A binder for this PIN domain-containing protein from Sulfolobales faces a mixed chemical problem. The largely helical site combines aromatic and aliphatic side chains, which favor burial, with charged and polar groups, which need new partners when they lose their water.

The target sequence: MRRKILFDTGFFHVYFSGLNEEAKKAVEEVYTGKSVGYTLDLNLAEFLYTYGKLNGVEEANVRLSLILNSPIKIVSTNKELALRAGELKVKYQNLSIVDCFLVAFAEKENTVIYTTDSEIKRVYKNTIILHS

The starting design, a 78-residue minibinder: NEEIERLERKLRTLERRKRALERRVEKLKKLAASGDAVYIAKEKAAKDKLWDVIIEILVVKYQLRKAREAAAAADDDQ

Every structure and outcome here comes from prediction, and none from measurement.

The starting binder meets the target through its second helix. Binder W51 lies against target Y15, F16, G18 and K24 and hydrogen-bonds to the Y15 backbone, while binder D52 forms a salt bridge with target R63. Further along, binder I55 touches target Y15, F16 and L66, L58 meets target Y31, and V59 meets target N69. Binder Y62 covers target Y31, S70 and P71, and R65 hydrogen-bonds to the backbone of target Y31. Each design is built on the current lead and compared with it.

## Design 1

W51→E + D52→W + I55→L scores far below the starting design. No reliable complex is predicted, so only the old contacts can guide us. The binder gives up both the indole beside target Y15 and F16 and the carboxylate paired with target R63. Either loss could be costly, and this design cannot separate them from the leucine's effect.

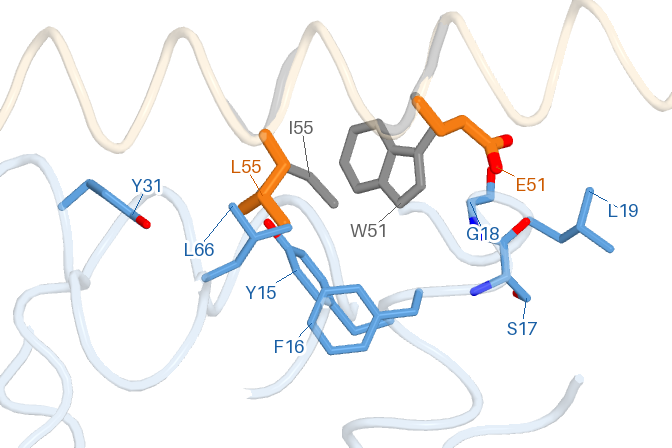
W51→E and I55→L, laid onto the earlier pose near target Y15, F16 and L66, with old side chains gray, new ones orange and target residues blue. Here and below, any dashes link polar atoms that lie close in one sampled model; a bond that most other predictions lack is treated as absent in the text.

## Design 2

K44→S + W51→R + I55→V also underperforms heavily in silico, and its placement on the target is uncertain. Binder K44 has no steady contact to lose, whereas W51 and I55 share target Y15 and F16. A flexible, charged arginine may be a poor substitute for the broad indole, though its effect is not isolated.

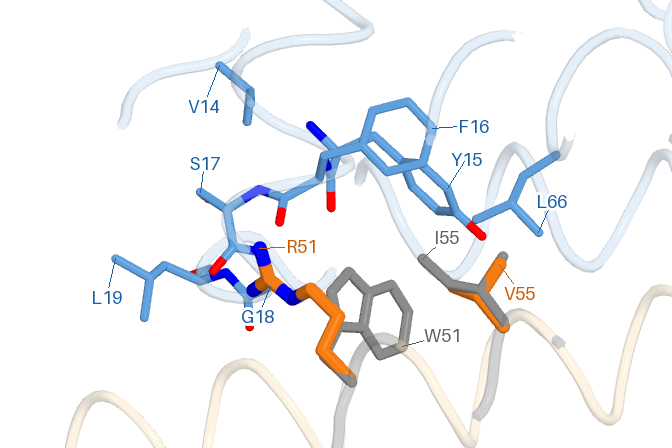
W51→R and I55→V, overlaid on the earlier pose beside target Y15, F16, G18 and L66.

## Design 3

With V59→T + R65→E, the binder scores far below the current lead and has no dependable pose. Threonine puts a hydroxyl in place of a methyl on the side chain facing target N69. Glutamate cannot donate the hydrogen bond that arginine offers the backbone of target Y31. Either change may contribute.

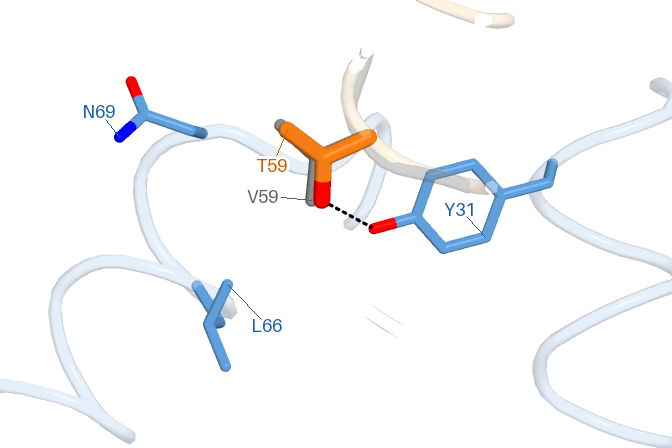
V59→T with target Y31, L66 and N69.

## Design 4

V53→T + I55→V + Q63→V outperforms the starting design in silico and becomes the current lead. The smaller V55 keeps target Y15 and L66 but no longer reaches F16. Binder position 53 has no steady contact before or after, and position 63 still only grazes target N69. These contacts do not explain the gain. All three substitutions carry forward.

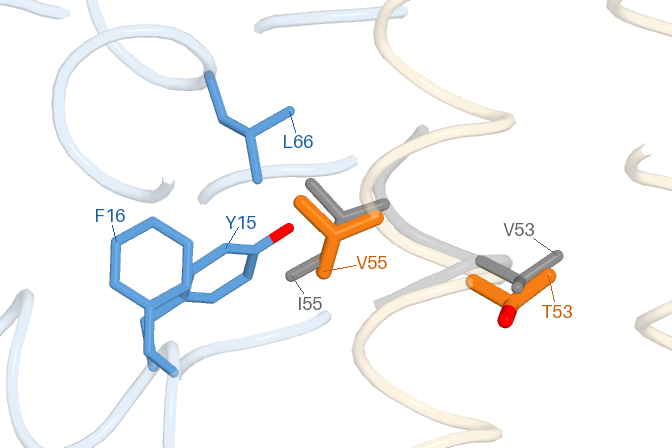
I55→V and V53→T with target Y15, F16 and L66.

## Design 5

L58→F alone scores far below the current lead. The binder's leucine rests against target Y31, and with phenylalanine the complex cannot be modelled confidently. Since both side chains are hydrophobic, the likely issue is shape: a larger, flat ring may sit less comfortably here.

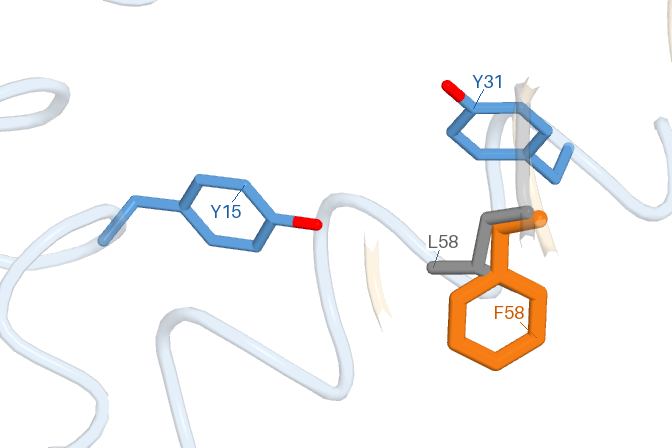
L58→F, placed on the earlier pose next to target Y15 and Y31.

## Design 6

V55→P + L58→K underperforms in silico by a wide margin, leaving no trustworthy pose. Lysine brings a charge to the nonpolar contact with target Y31. Proline replaces the valine facing target Y15 and L66 and removes a backbone hydrogen-bond donor from the binder's helix. Both are possible costs, but their shares are unknown.

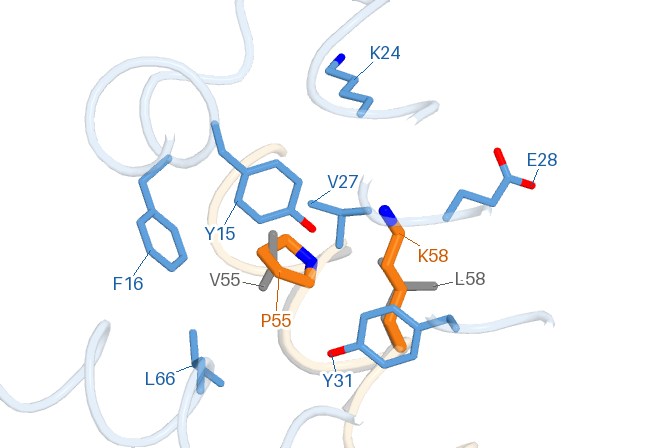
V55→P and L58→K, superimposed on the earlier pose with target Y15, F16, Y31 and L66.

## Design 7

W51→N + I54→Y + V55→P scores about level with the current lead, which stays in place. Of the tryptophan's contacts, N51 retains only target G18. Binder position 54, previously without a steady contact, now sets a tyrosine against target Y15, K24 and E28 and hydrogen-bonds to E28. Binder P55 touches target Y15, F16 and L66, while Y62 loses target S70.

The new ring plausibly compensates for the missing indole by covering some of the same surface from the next helical turn. Proline is tolerated in this setting, which shifts suspicion in design 6 toward the lysine.

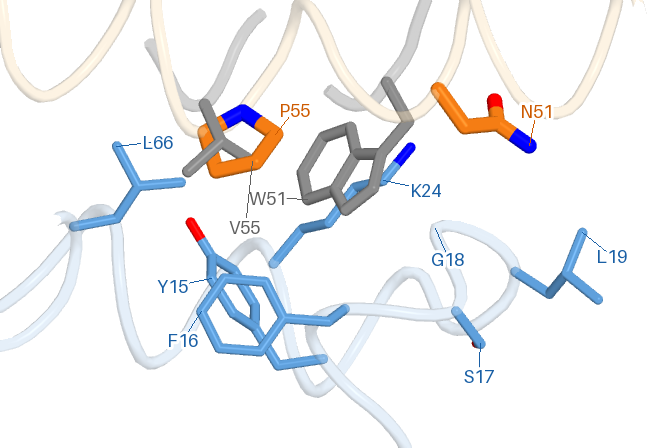
W51→N and V55→P among target Y15, F16, G18, K24 and L66.

## Design 8

D52→E + V63→A falls far below the current lead in silico, with no reliable placement. Binder V63 only brushes target N69, so the salt bridge from D52 to target R63 is the more obvious suspect. Glutamate keeps the charge, but its extra methylene may spoil the geometry. An effect of the alanine cannot be excluded.

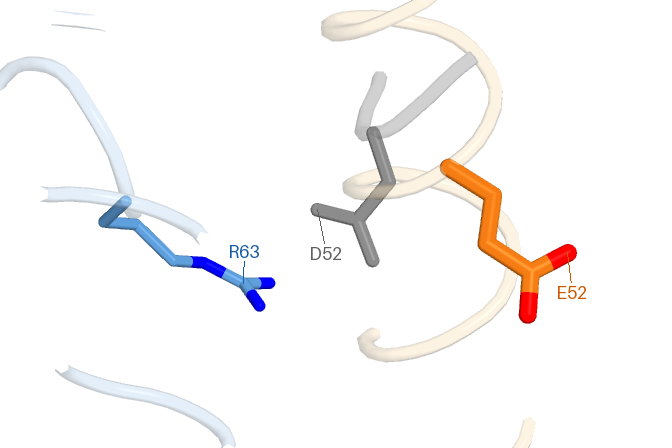
D52→E and target R63.

## Design 9

On its own, D52→Y scores far below the current lead. The new tyrosine lies against target R63 and hydrogen-bonds both to it and to the target's own Y51, but the salt bridge is gone. Neutral contacts apparently do not make up for a compact charge pair here.

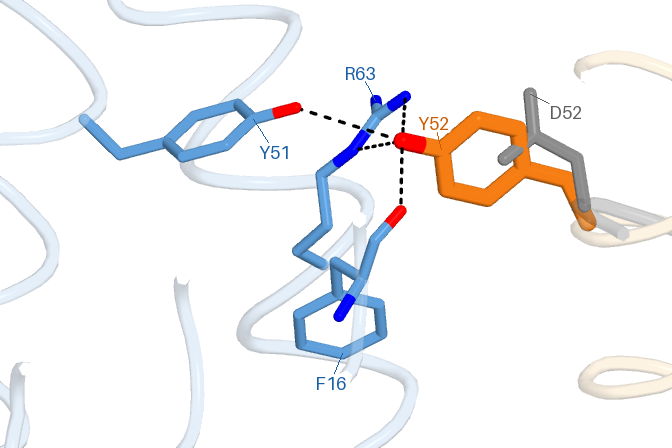
D52→Y beside target F16, Y51 and R63.

## Design 10

Y62→E sharply underperforms the current lead in silico, and no convincing complex emerges. The binder's tyrosine spans target Y31, S70 and P71. Aromatic rings pack well against both tyrosine and proline, so the drop probably reflects trading that broad face for a carboxylate that prefers water.

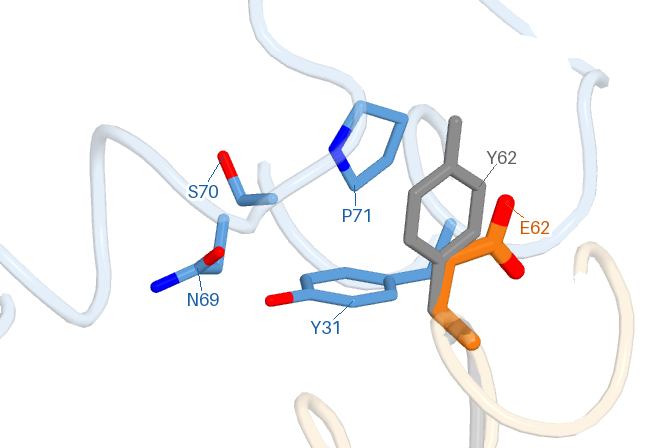
Y62→E, laid over the earlier pose at target Y31, N69, S70 and P71.

## Design 11

A20→S + D48→Q scores above the current lead, and both substitutions are kept. Where binder D48 makes only glancing contact with target S17, Q48 hydrogen-bonds to the backbone of target F16. Glutamine reaches further than aspartate, and its amide can donate as well as accept hydrogen bonds. Position 20, in the binder's first helix, has no steady target contact either way, making Q48 the likelier, though unproven, source of the gain.

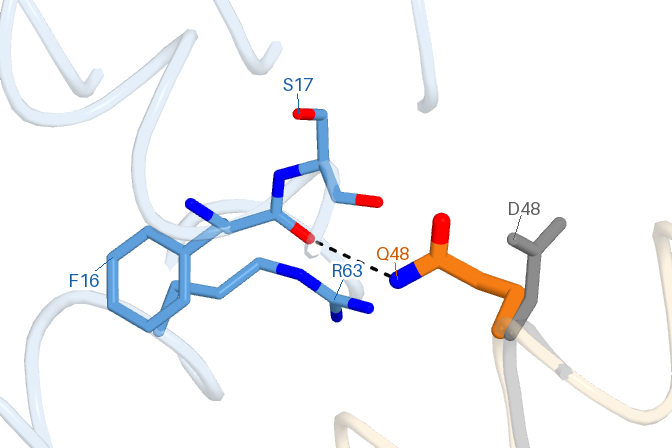
D48→Q near target F16, S17 and R63.

## Design 12

W51→F + L58→F scores far below the new lead. Binder F51 keeps the tryptophan's packing partners but loses the hydrogen bond to the backbone of target Y15. Binder F58 touches target E28 as well as Y31. Elsewhere, binder V59 trades target L66 for Y31, and R65 gains a hydrogen bond to that tyrosine's backbone. These changes suggest a shifted helix, consistent with the poor fit of F58 inferred from design 5.

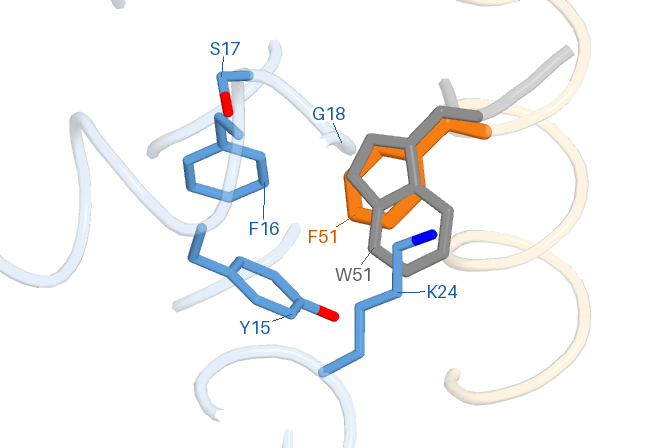
W51→F with target Y15, F16, S17, G18 and K24.

## Design 13

In silico, E56→D + L58→V greatly underperforms the current lead, and its pose is unresolved. Each side chain loses one carbon: the one at binder position 56, which rests on target L66, and the one at 58, which rests on target Y31. One or both may now be too short to reach.

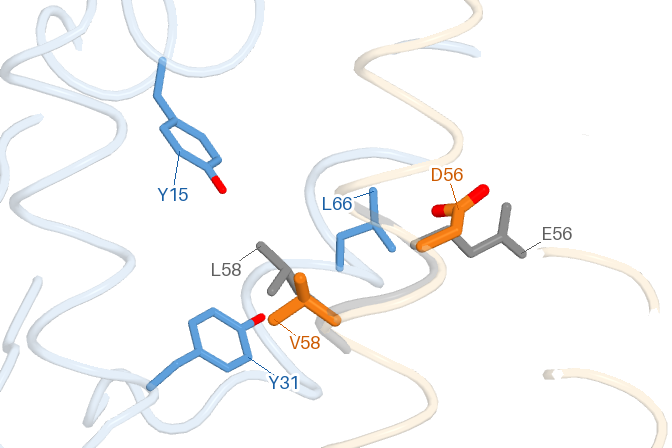
L58→V and E56→D, mapped onto the earlier pose with target Y15, Y31 and L66.

## Design 14

V55→L scores below the current lead. Leucine keeps target Y15 and L66 and adds F16, but neighboring binder E56 loses its contact with target L66. The larger side chain may gain its own contact at the expense of the fit around it.

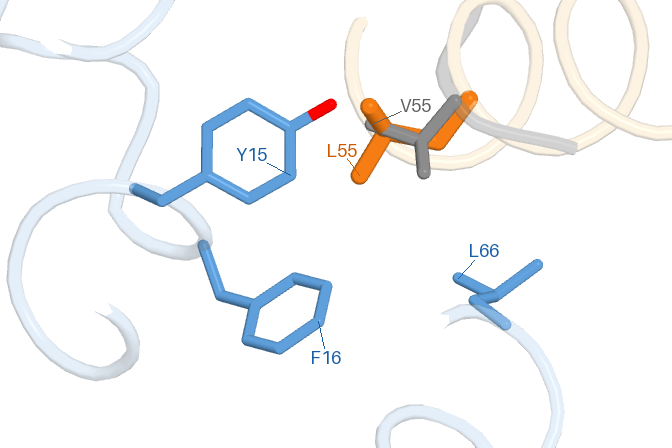
V55→L against target Y15, F16 and L66.

## Design 15

The substitution V59→G scores far below the current lead. The binder's valine lies against target L66 and N69, whereas glycine merely skims target Y31, and binder E56 again loses target L66. Lost packing is a likely cause, and glycine's flexibility may also weaken the helix.

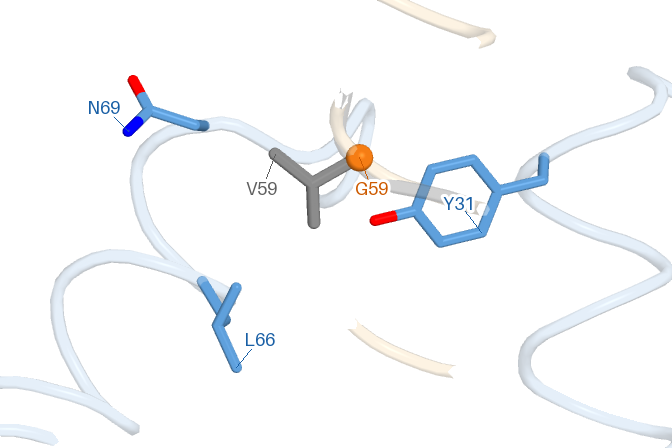
V59→G beside target Y31, L66 and N69.

## Design 16

E56→V outperforms the current lead in silico and takes its place. Both side chains contact target L66, so the partner is unchanged while the chemistry differs. Valine presumably suits the leucine better by offering a hydrocarbon surface with no charge attached. Because this substitution comes alone, the gain can be assigned to it.

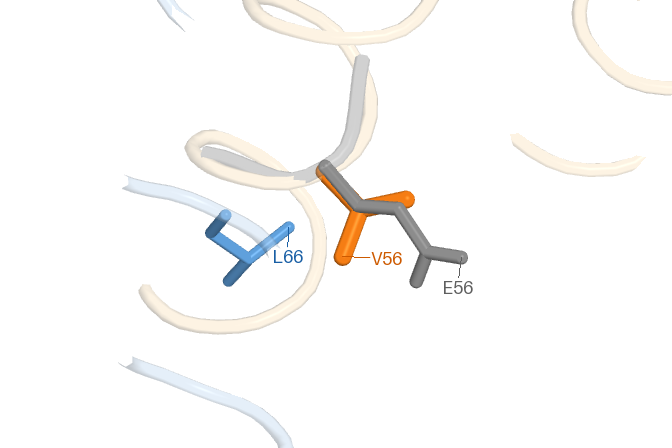
E56→V and target L66.

## Design 17

Tested alone, W51→F scores below the current lead. Phenylalanine still meets target Y15, F16, G18 and K24, but it has no ring NH to donate to the Y15 backbone. Binder V56 also loses target L66. The indole therefore seems to contribute more than an aromatic surface. The drop is milder than in design 12, which supports an added cost from F58 there, although the leads differ.

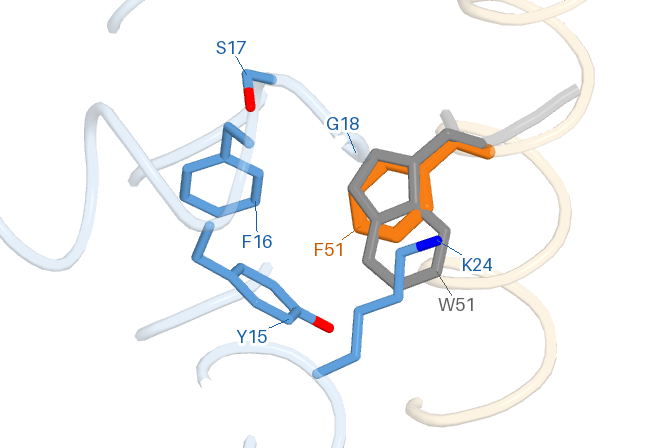
W51→F surrounded by target Y15, F16, S17, G18 and K24.

## Design 18

V55→I + Y62→L + V63→A underperforms severely in silico and cannot be placed with confidence. Isoleucine restores the starting residue opposite target Y15, and binder V63 has little contact with target N69 to lose. Removing the ring that covers target Y31, S70 and P71 is the most plausible cause, in line with design 10. However, V63→A also appears in design 8 and is never tested alone.

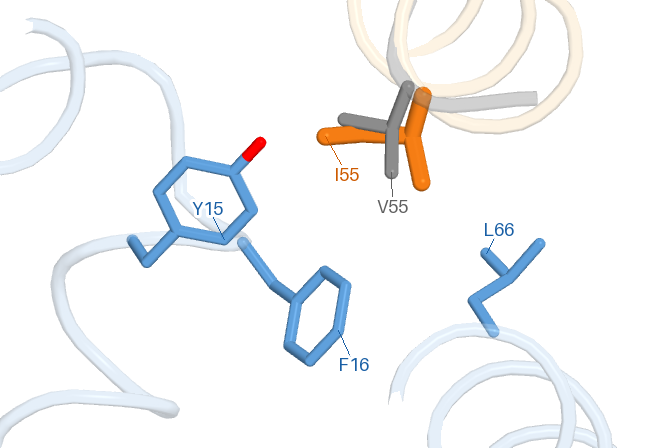
V55→I, set onto the earlier pose near target Y15, F16 and L66.

## What the predictions favor

The best design overall is design 16, which carries A20→S + D48→Q + V53→T + I55→V + E56→V + Q63→V. It scores far above the starting design, and its interface is predicted with confidence.

Its sequence: NEEIERLERKLRTLERRKRSLERRVEKLKKLAASGDAVYIAKEKAAKQKLWDTIVVILVVKYVLRKAREAAAAADDDQ

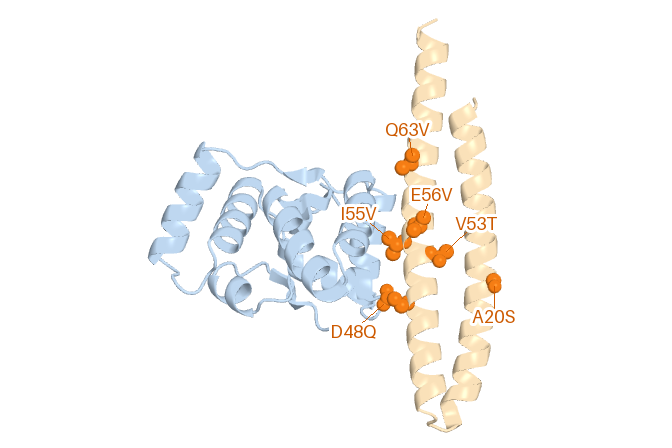
The whole final complex, with the target pale blue, the binder pale orange and side chains that differ from the start as orange spheres.

The predictions favor a binder helix with an aromatic residue toward each end of its contact face. W51 combines packing around target Y15 and F16 with a backbone hydrogen bond, and Y62 covers target Y31, S70 and P71. The only design that holds level without W51 has a tyrosine at binder position 54, a possible alternative route to that surface.

Between the rings, the predictions prefer aliphatic side chains of modest size: V55 on target Y15, V56 on target L66, L58 on target Y31, and V59 on target L66 and N69. The favored polar residues have specific partners, with binder D52 paired to target R63, and Q48 and R65 bonded to the backbones of target F16 and Y31, respectively.

Single substitutions argue against phenylalanine at binder position 51 or 58, leucine at 55, glycine at 59, glutamate at 56 or 62, and tyrosine in place of the salt bridge at 52. Several of these touch as much of the target as before, or more, so predicted binding here appears to depend more on matching shape and chemistry than on adding contacts.